# Side-chain swaps in a minibinder against a BFN domain-containing protein

The target is a bacterial BFN domain-containing protein.

Target sequence: MDYIQVDIIGLSTSPSSGGAYALVLGETHGNRRLPIIIGAFEAQAIALELEKIQPPRPMTHDLLSNLFEALGAEVTDIVIDDLREGTFFAKVRYVYDDEEAQLDSRPSDAVALAVRTDAPIFVAASVLEEAGIPADDEDIDAPEADDAPQRVVTSGGGGGSRLERMEGQLQKAIEEEDYEMAAKLRDEIERMKSEN

Starting binder: GYHFSDEELDKYTRRFHIHFNDVDGYDFDDLMENASVDEVVDIAFDFLRNILGFSNPRFLDYYRDLMRQLYYYYRRMRHQ

Predicted starting complex, target first:
Amino acid sequence: MDYIQVDIIGLSTSPSSGGAYALVLGETHGNRRLPIIIGAFEAQAIALELEKIQPPRPMTHDLLSNLFEALGAEVTDIVIDDLREGTFFAKVRYVYDDEEAQLDSRPSDAVALAVRTDAPIFVAASVLEEAGIPADDEDIDAPEADDAPQRVVTSGGGGGSRLERMEGQLQKAIEEEDYEMAAKLRDEIERMKSEN
Amino acid sequence: GYHFSDEELDKYTRRFHIHFNDVDGYDFDDLMENASVDEVVDIAFDFLRNILGFSNPRFLDYYRDLMRQLYYYYRRMRHQ
Repeated sequence: MDYIQVDIIGLSTSPSSGGAYALVLGETHGNRRLPIIIGAFEAQAIALELEKIQPPRPMTHDLLSNLFEALGAEVTDIVIDDLREGTFFAKVRYVYDDEEAQLDSRPSDAVALAVRTDAPIFVAASVLEEAGIPADDEDIDAPEADDAPQRVVTSGGGGGSRLERMEGQLQKAIEEEDYEMAAKLRDEIERMKSEN
Repeated sequence: GYHFSDEELDKYTRRFHIHFNDVDGYDFDDLMENASVDEVVDIAFDFLRNILGFSNPRFLDYYRDLMRQLYYYYRRMRHQ
């Protein structure tokens, strides 16, 4: 089975998706994108790691990653290797005690683990042929990368009280488990700090 | 504009069927049978722009032509 390496383009939502989250994968060396509808909790787990936001306590996917480390098992990669009746299937491939093994997984959970372990992500060529949407590389002009993770970018105000208010909003978003908002606030706070 | 063969339209019908069956309140078949072509194109454009992040106007024109032809292809095949 031929595998094609992909990168995470981002997490997206739209009114036409009914507020669902889409994990968008893109070929590392090609022009096809693969959107996979995933659950909100798994989207949060992916977003937190991509934005390097660490919750006060390890969440489920942190615990999963920690379990591999604690057992001395090495995640080598994840593969999205099947599409059946609209459902995508994945495997986590790993080495334990010098033996190769694999676990069946949802793509959302496999990707959440991959970002925590820096494992590469692959998609079967047949899955990309069946479900991949060509961007513009069949034309010469590729658009500038405006498919980054959906973020709220607001201009950072200069006051320390403004920064302190935003940091409070970030903590509240984390406490309310609104990690998409938390990622947006963290990015704005980092931009404000670098400007000052 | 762009012209698409029946083979291409069938391939893209299957691709959009995969991705549009997760649209809240609709399945793909209900959408294609009950919405106007302009409504289907609008939903597809929202998906292309907001989910996939496509912004190049020439590329969006390509998909506009595709979605219009796909709409009529789908209805033609359902009436046969």

All structures and outcomes here are computed predictions, and none has been confirmed by experiment.

## 1. I18M, L52R and F54W

In the starting binder, our first reference, I18 grazes the target, L52 meets target R33, P35 and I133, and F54 lies along target I133 to A135. What happens with I18M, L52R and F54W together?

Predicted affinity falls sharply, and the reference stands. The mutant has no reliable binding position. Putting a charged arginine against nonpolar target P35 and I133 may be costly, but the three effects cannot be separated.

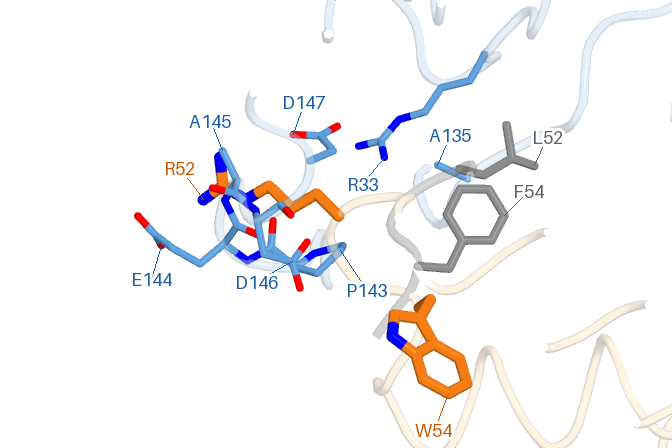
L52R and F54W overlaid on the reference pose near target R33, A135 and P143 to D147, with old side chains gray, new ones orange and target residues blue. Throughout, dashed lines are the polar contacts of just the one model drawn; a bond that most other predictions lack is treated as absent in the text.

## 2. K11N, F47W and F59K

Binder K11 forms a salt bridge with target E129, while F47 rests on target P35 and F59 on target A135 and D136. How do K11N, F47W and F59K fare?

The trio is expected to reduce affinity and is dropped. Its placement on the target is uncertain. Asparagine cannot keep the salt bridge and tryptophan may crowd the proline, though no single swap can be blamed.

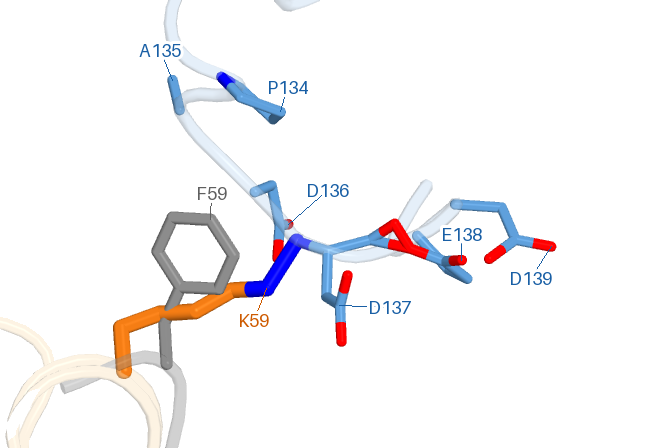
F59K beside target P134 to D139.

## 3. R15A

On binder helix 1, R15 makes a salt bridge with target E129, hydrogen-bonds to the backbone of E129 and G132, and leans on I133. What does R15A do?

It brings a large predicted loss and is set aside. No dependable pose emerges, which suggests that this reference relies on the arginine's polar links to hold its position.

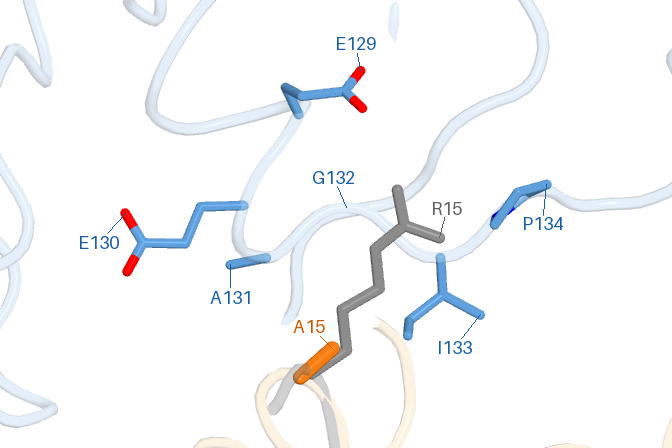
R15A overlaid on the reference pose, with target E129 to P134.

## 4. I51L

On binder helix 3, I51 fits against target S12, T13 and A22, and its backbone hydrogen-bonds to S12. Does I51L, which only moves a branch, matter?

Predicted affinity is far lower, so isoleucine stays. Without a trustworthy pose the cause is unclear, but the two residues are similarly hydrophobic, which points to shape.

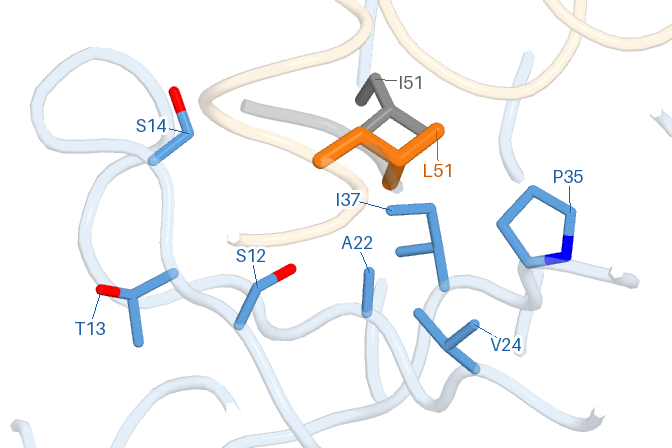
I51L among target S12, T13, A22, V24 and P35.

## 5. F59T

The ring of F59, on binder helix 4, lies against target A135 and D136. What follows from F59T?

Predicted affinity rises greatly, and this mutant becomes the reference. The binder shifts, with T59 still touching target A135 and now hydrogen-bonding to D139. A small side chain with a hydroxyl probably suits this acidic target loop better than a bulky ring.

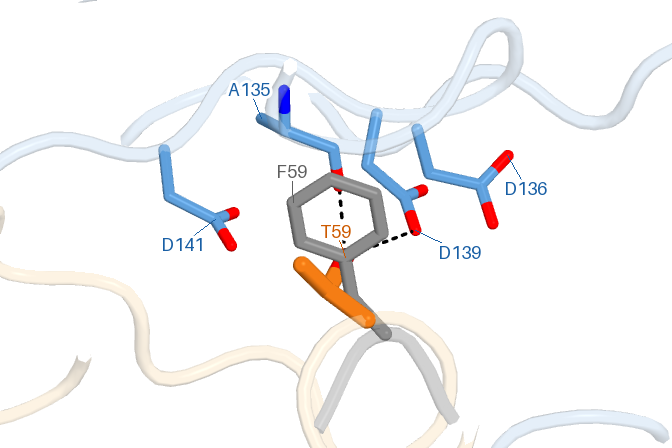
F59T near target A135, D136, D139 and D141, with the earlier binder overlaid on the new pose.

## 6. D24L

On binder helix 1, D24 hydrogen-bonds to target S14 and, through its backbone, to S16. How does the nonpolar swap D24L compare?

It is expected to enhance affinity and joins the reference. In a shifted pose, L24 rests on target P15 and binder V23 reaches target P35, while binder D22 and I51 lose contact with target I37 and S14, respectively. Covering the prolines may be worth more than hydrogen bonds that water can also supply.

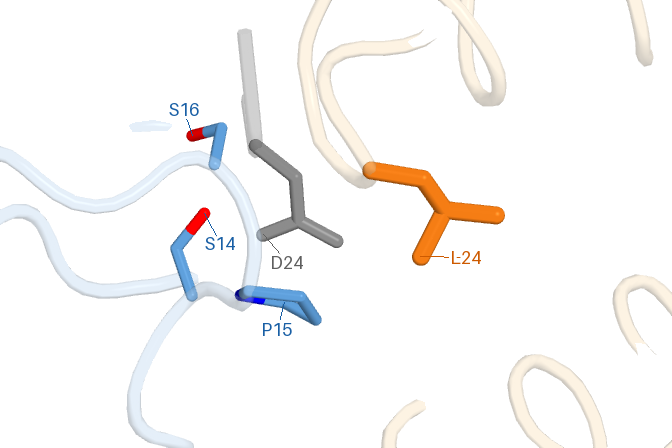
D24L with target S14, P15 and S16.

## 7. S55D

S55 sits in a binder loop without lasting target contact. Does adding a negative charge through S55D change anything?

Predicted affinity is about the same, and serine is kept. The aspartate also finds no steady partner, which probably explains the result. Nearby, binder T59 gains a hydrogen bond to the target A135 backbone, and binder N56 loses its packing against target D139.

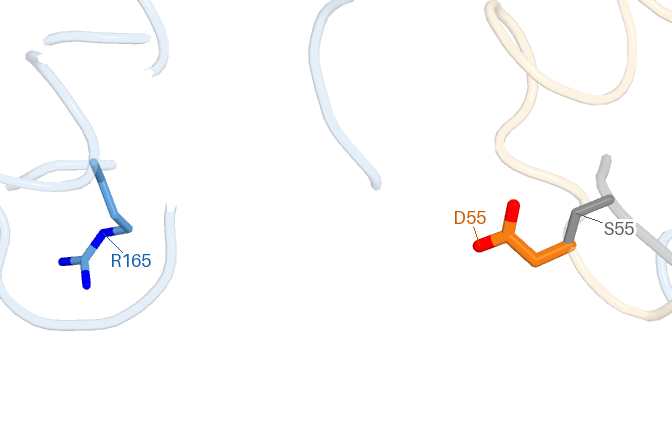
S55D with target R165.

## 8. R15A

In the reference carrying F59T and D24L, binder R15 still engages target E129, G132 and I133. What does R15A do here?

Predicted affinity hardly moves, and the reference is unchanged. A15 touches target A131, binder F16 settles on target I133, and the backbone of binder V23 hydrogen-bonds to target S16. The same swap caused a large predicted loss in mutant 3, so the two intervening swaps seem to have made the arginine dispensable.

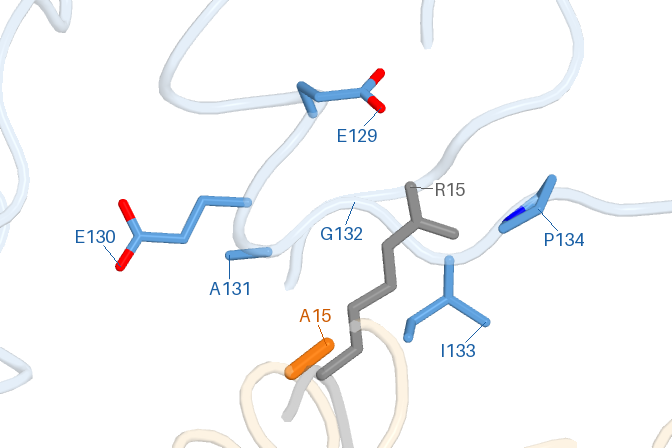
R15A beside target E129 to P134.

## 9. Y2Q

Y2, in a loop at the binder's N-terminus, has no persistent target partner. What is the effect of Y2Q?

There is no clear predicted gain or loss, so tyrosine remains. Glutamine likewise makes no steady contact, suggesting that this position contributes little. Binder N56 again stops resting against target D139.

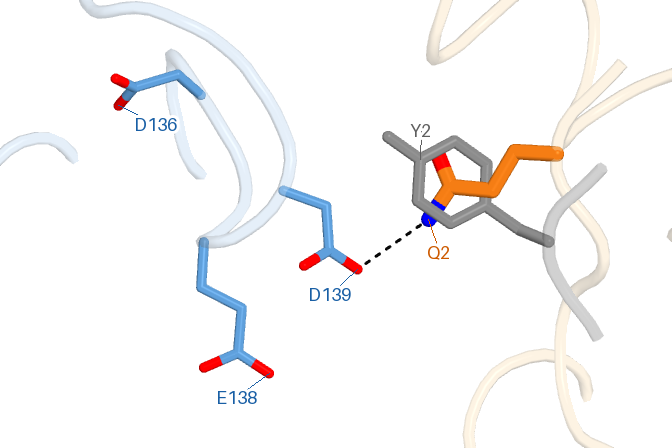
Y2Q with target D136, E138 and D139.

## 10. R15A, V23I and N56S

Binder R15 holds target E129, G132 and I133. On the same helix, V23 touches target P35 and makes a backbone hydrogen bond to S14, while binder loop residue N56 hydrogen-bonds to target D139. What comes of combining R15A, V23I and N56S?

Predicted affinity is higher, and all three enter the reference. I23 keeps the backbone bond and spreads across target A22, P35, I36 and I37. S56 bonds to target D139 through its backbone, and A15 only brushes the target. Binder F16 also gains contact with target I133, and binder I18 with target L83 and G86.

Isoleucine's extra carbon plausibly fits the nonpolar face of the target's strands more fully. R15A alone was neutral, but neither other swap is tested alone, so the credit belongs to the set.

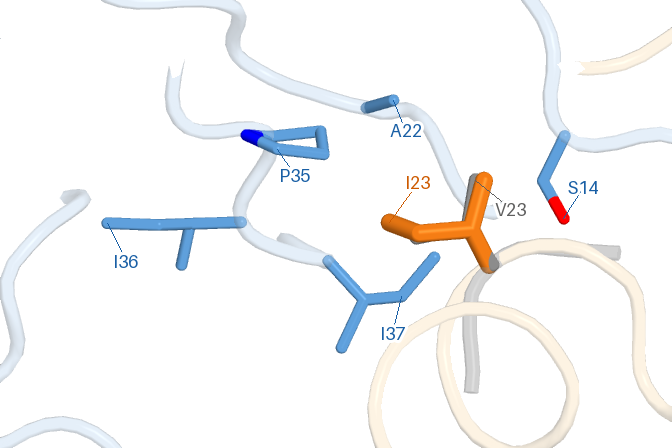
V23I with target S14, A22, P35, I36 and I37.

## 11. E33D

On binder helix 2, E33 makes no regular contact with the target. Does shortening it with E33D register?

Predicted affinity stays level, and the swap is not retained. Aspartate preserves the charge and also lies away from the target, so the interface presumably feels little difference.

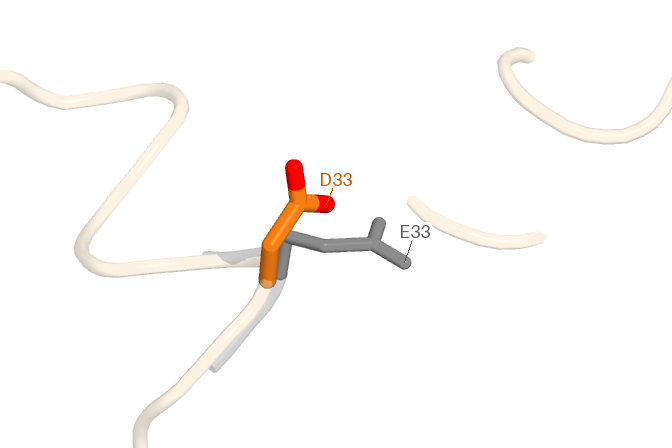
E33D with the earlier binder overlaid on the new pose and no target residue near enough to draw.

## 12. Y63G

On binder helix 4, Y63 lies against target I133 and hydrogen-bonds to the backbone of P134. What if Y63G removes the side chain?

Predicted affinity falls, and the reference keeps tyrosine. Glycine makes neither contact, and binder I18 and D22 lose their hold on the target. New contacts from binder Y2 and K11, to target D136 and E129 respectively, apparently do not compensate. The missing ring and hydroxyl are the likely cause, and glycine may also loosen the helix.

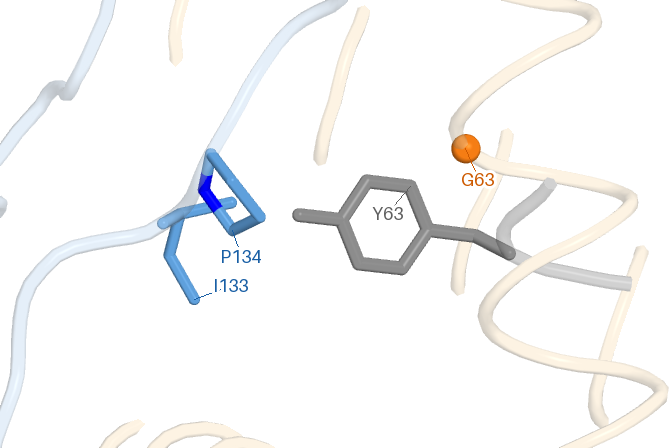
Y63G beside target I133 and P134.

## 13. I23W

Binder I23 covers target A22 and P35 to I37, with a backbone hydrogen bond to S14. How does a further step up in size, I23W, turn out?

The result is a predicted loss, so I23 stays. The binder moves, leaving tryptophan only skimming target I37 and R162. Among other rearrangements, binder L24 leaves target P15 and binder F54 leaves target I133. This site seems to accommodate valine or isoleucine but not a broad double ring.

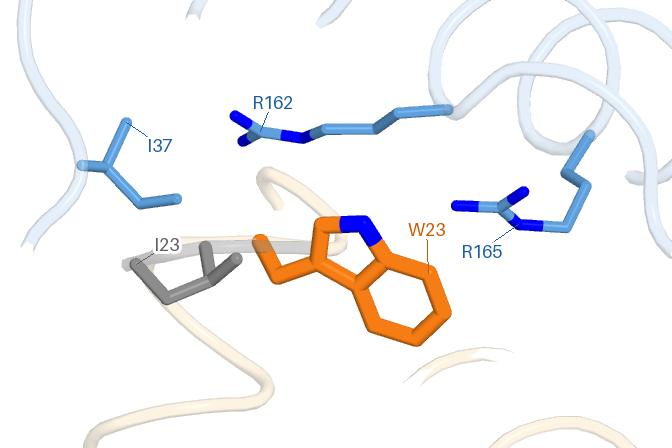
I23W near target I37, R162 and R165, with the earlier binder overlaid on the new pose.

## 14. G53F

G53, in the binder loop after helix 3, makes only glancing contact with target R33, D139 and P149. What does a ring do here, as in G53F?

It is expected to reduce affinity greatly and is discarded. F53 meets target I9 to S12 and V24, but the pose changes, and binder I18, D22 and I23 lose target G86, I37 and A22, respectively. The new contacts may pull helix 1 out of place, or the loop may need glycine's flexibility.

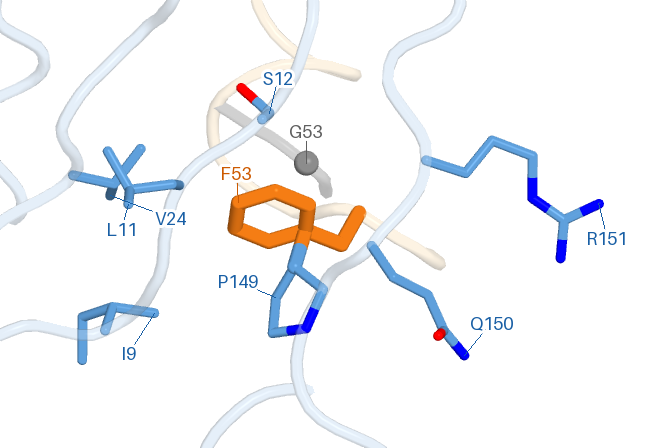
G53F near target I9, L11, S12, V24 and P149, with the earlier binder overlaid on the new pose.

## 15. F54M

In the same binder loop, F54 touches target R33, I133, P134, A135 and D139. How does F54M compare?

Predicted affinity is essentially unchanged, and phenylalanine remains. Methionine reaches all those residues except P134. Binder K11 gains packing against target E129, while binder T59 loses it against target A135. A flexible hydrophobic chain can apparently do most of the ring's work.

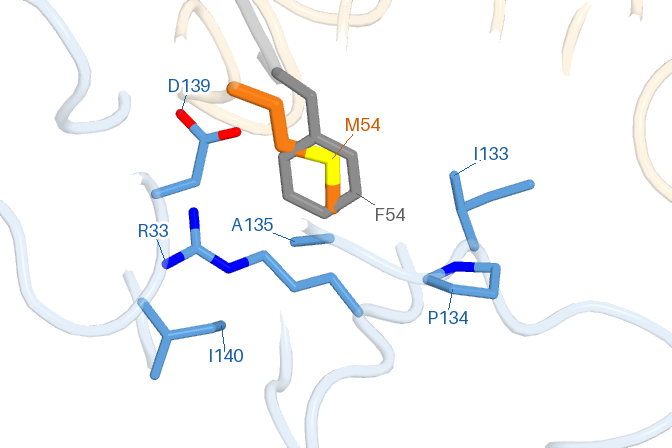
F54M among target R33, I133, P134, A135, D139 and I140.

## 16. I51W, F54W and S56R

Binder I51 now only brushes the target around S12 and A22. Binder F54 spans target R33, I133 to A135 and D139, and the backbone of binder S56 bonds to target D139. What do I51W, F54W and S56R produce?

Predicted affinity is much lower, and none is carried forward. W51 spreads over target S12 to S14, S17, Y21 and A22. W54 loses target D139, while R56 forms a salt bridge with it and reaches target A142 to E144. Meanwhile, binder I18 parts from target L83 and G86, and binder D22 from target I37. The added bulk may unseat helix 1, though the responsible swap is unknown.

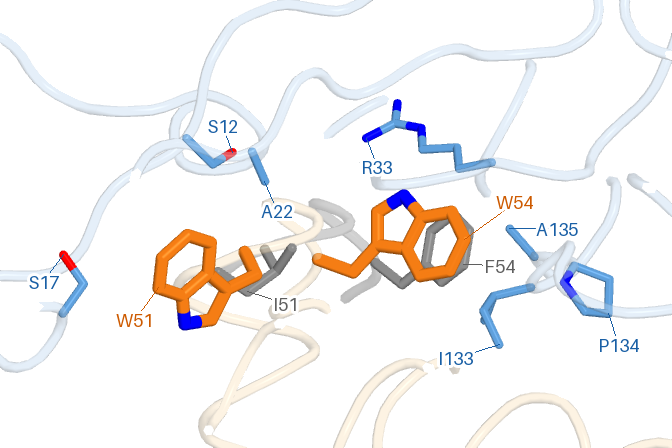
I51W and F54W with target S12, S17, A22, R33 and I133 to A135.

## 17. H19M

On binder helix 1, H19 sits among target P35, A131 and I133 and hydrogen-bonds to the A131 backbone. What happens with H19M?

Predicted affinity falls steeply, so histidine is retained. Methionine touches only target I133. Binder D22 loses target I37 and binder I23 loses target A22 and I36, although binder S56 picks up target E138. Histidine probably positions this stretch of helix by combining a flat ring with a hydrogen bond that methionine cannot donate.

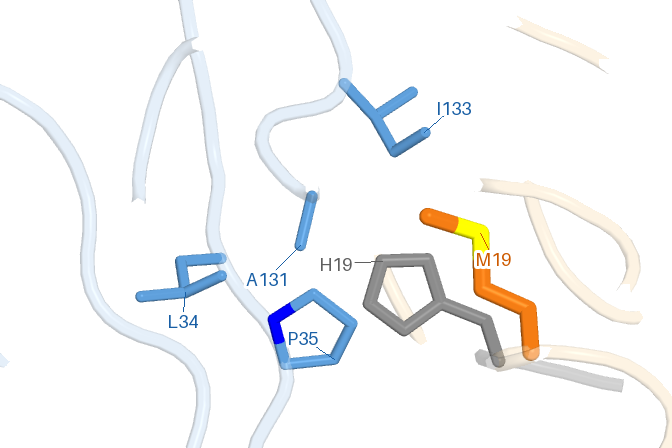
H19M with target L34, P35, A131 and I133.

## The best design and what the target favors

Mutant 10 is the best overall. It carries R15A, V23I, D24L, N56S and F59T, its interface is confidently modelled, and its predicted affinity is far higher than that of the starting binder.

Final binder: GYHFSDEELDKYTRAFHIHFNDILGYDFDDLMENASVDEVVDIAFDFLRNILGFSSPRTLDYYRDLMRQLYYYYRRMRHQ

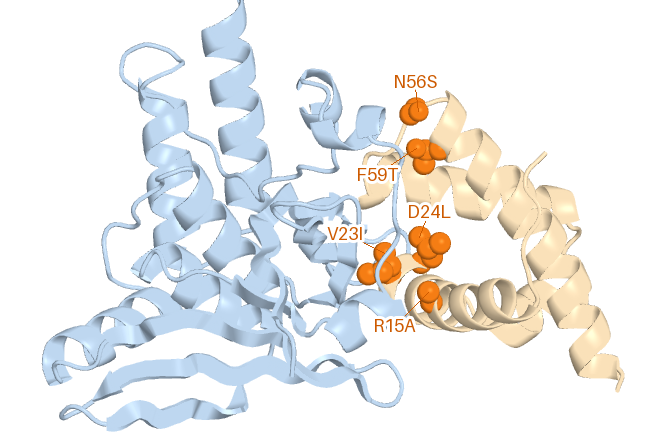
The final complex, with the target pale blue, the binder pale orange and side chains that differ from the start as orange spheres.

Against the target's strands and neighboring loops, the predictions favor a closely fitted binder helix 1. That means histidine at 19 to touch target P35 and bond to A131, a medium branched side chain at 23 over target A22 and P35 to I37, and leucine at 24 on target P15. Arginine at binder position 15 appears optional once L24 and T59 are present.

Along target I133 to D139, they favor hydrophobic contact at one end and small polar groups toward the acidic end. Binder L52, phenylalanine or methionine at 54, and Y63 gather around target I133, with the tyrosine also bonding to the target P134 backbone. Binder T59 and the backbone at 55 and 56 hydrogen-bond to target D139.

The predictions disfavor large rings at binder positions 23 and 53, combined bulk at 51, 54 and 56, and loss of the hydrogen-bonding rings at 19 and 63. They also prefer isoleucine to leucine at 51, at least in the starting binder. Extra contacts at one position can accompany a predicted loss when helix 1 gives up its own.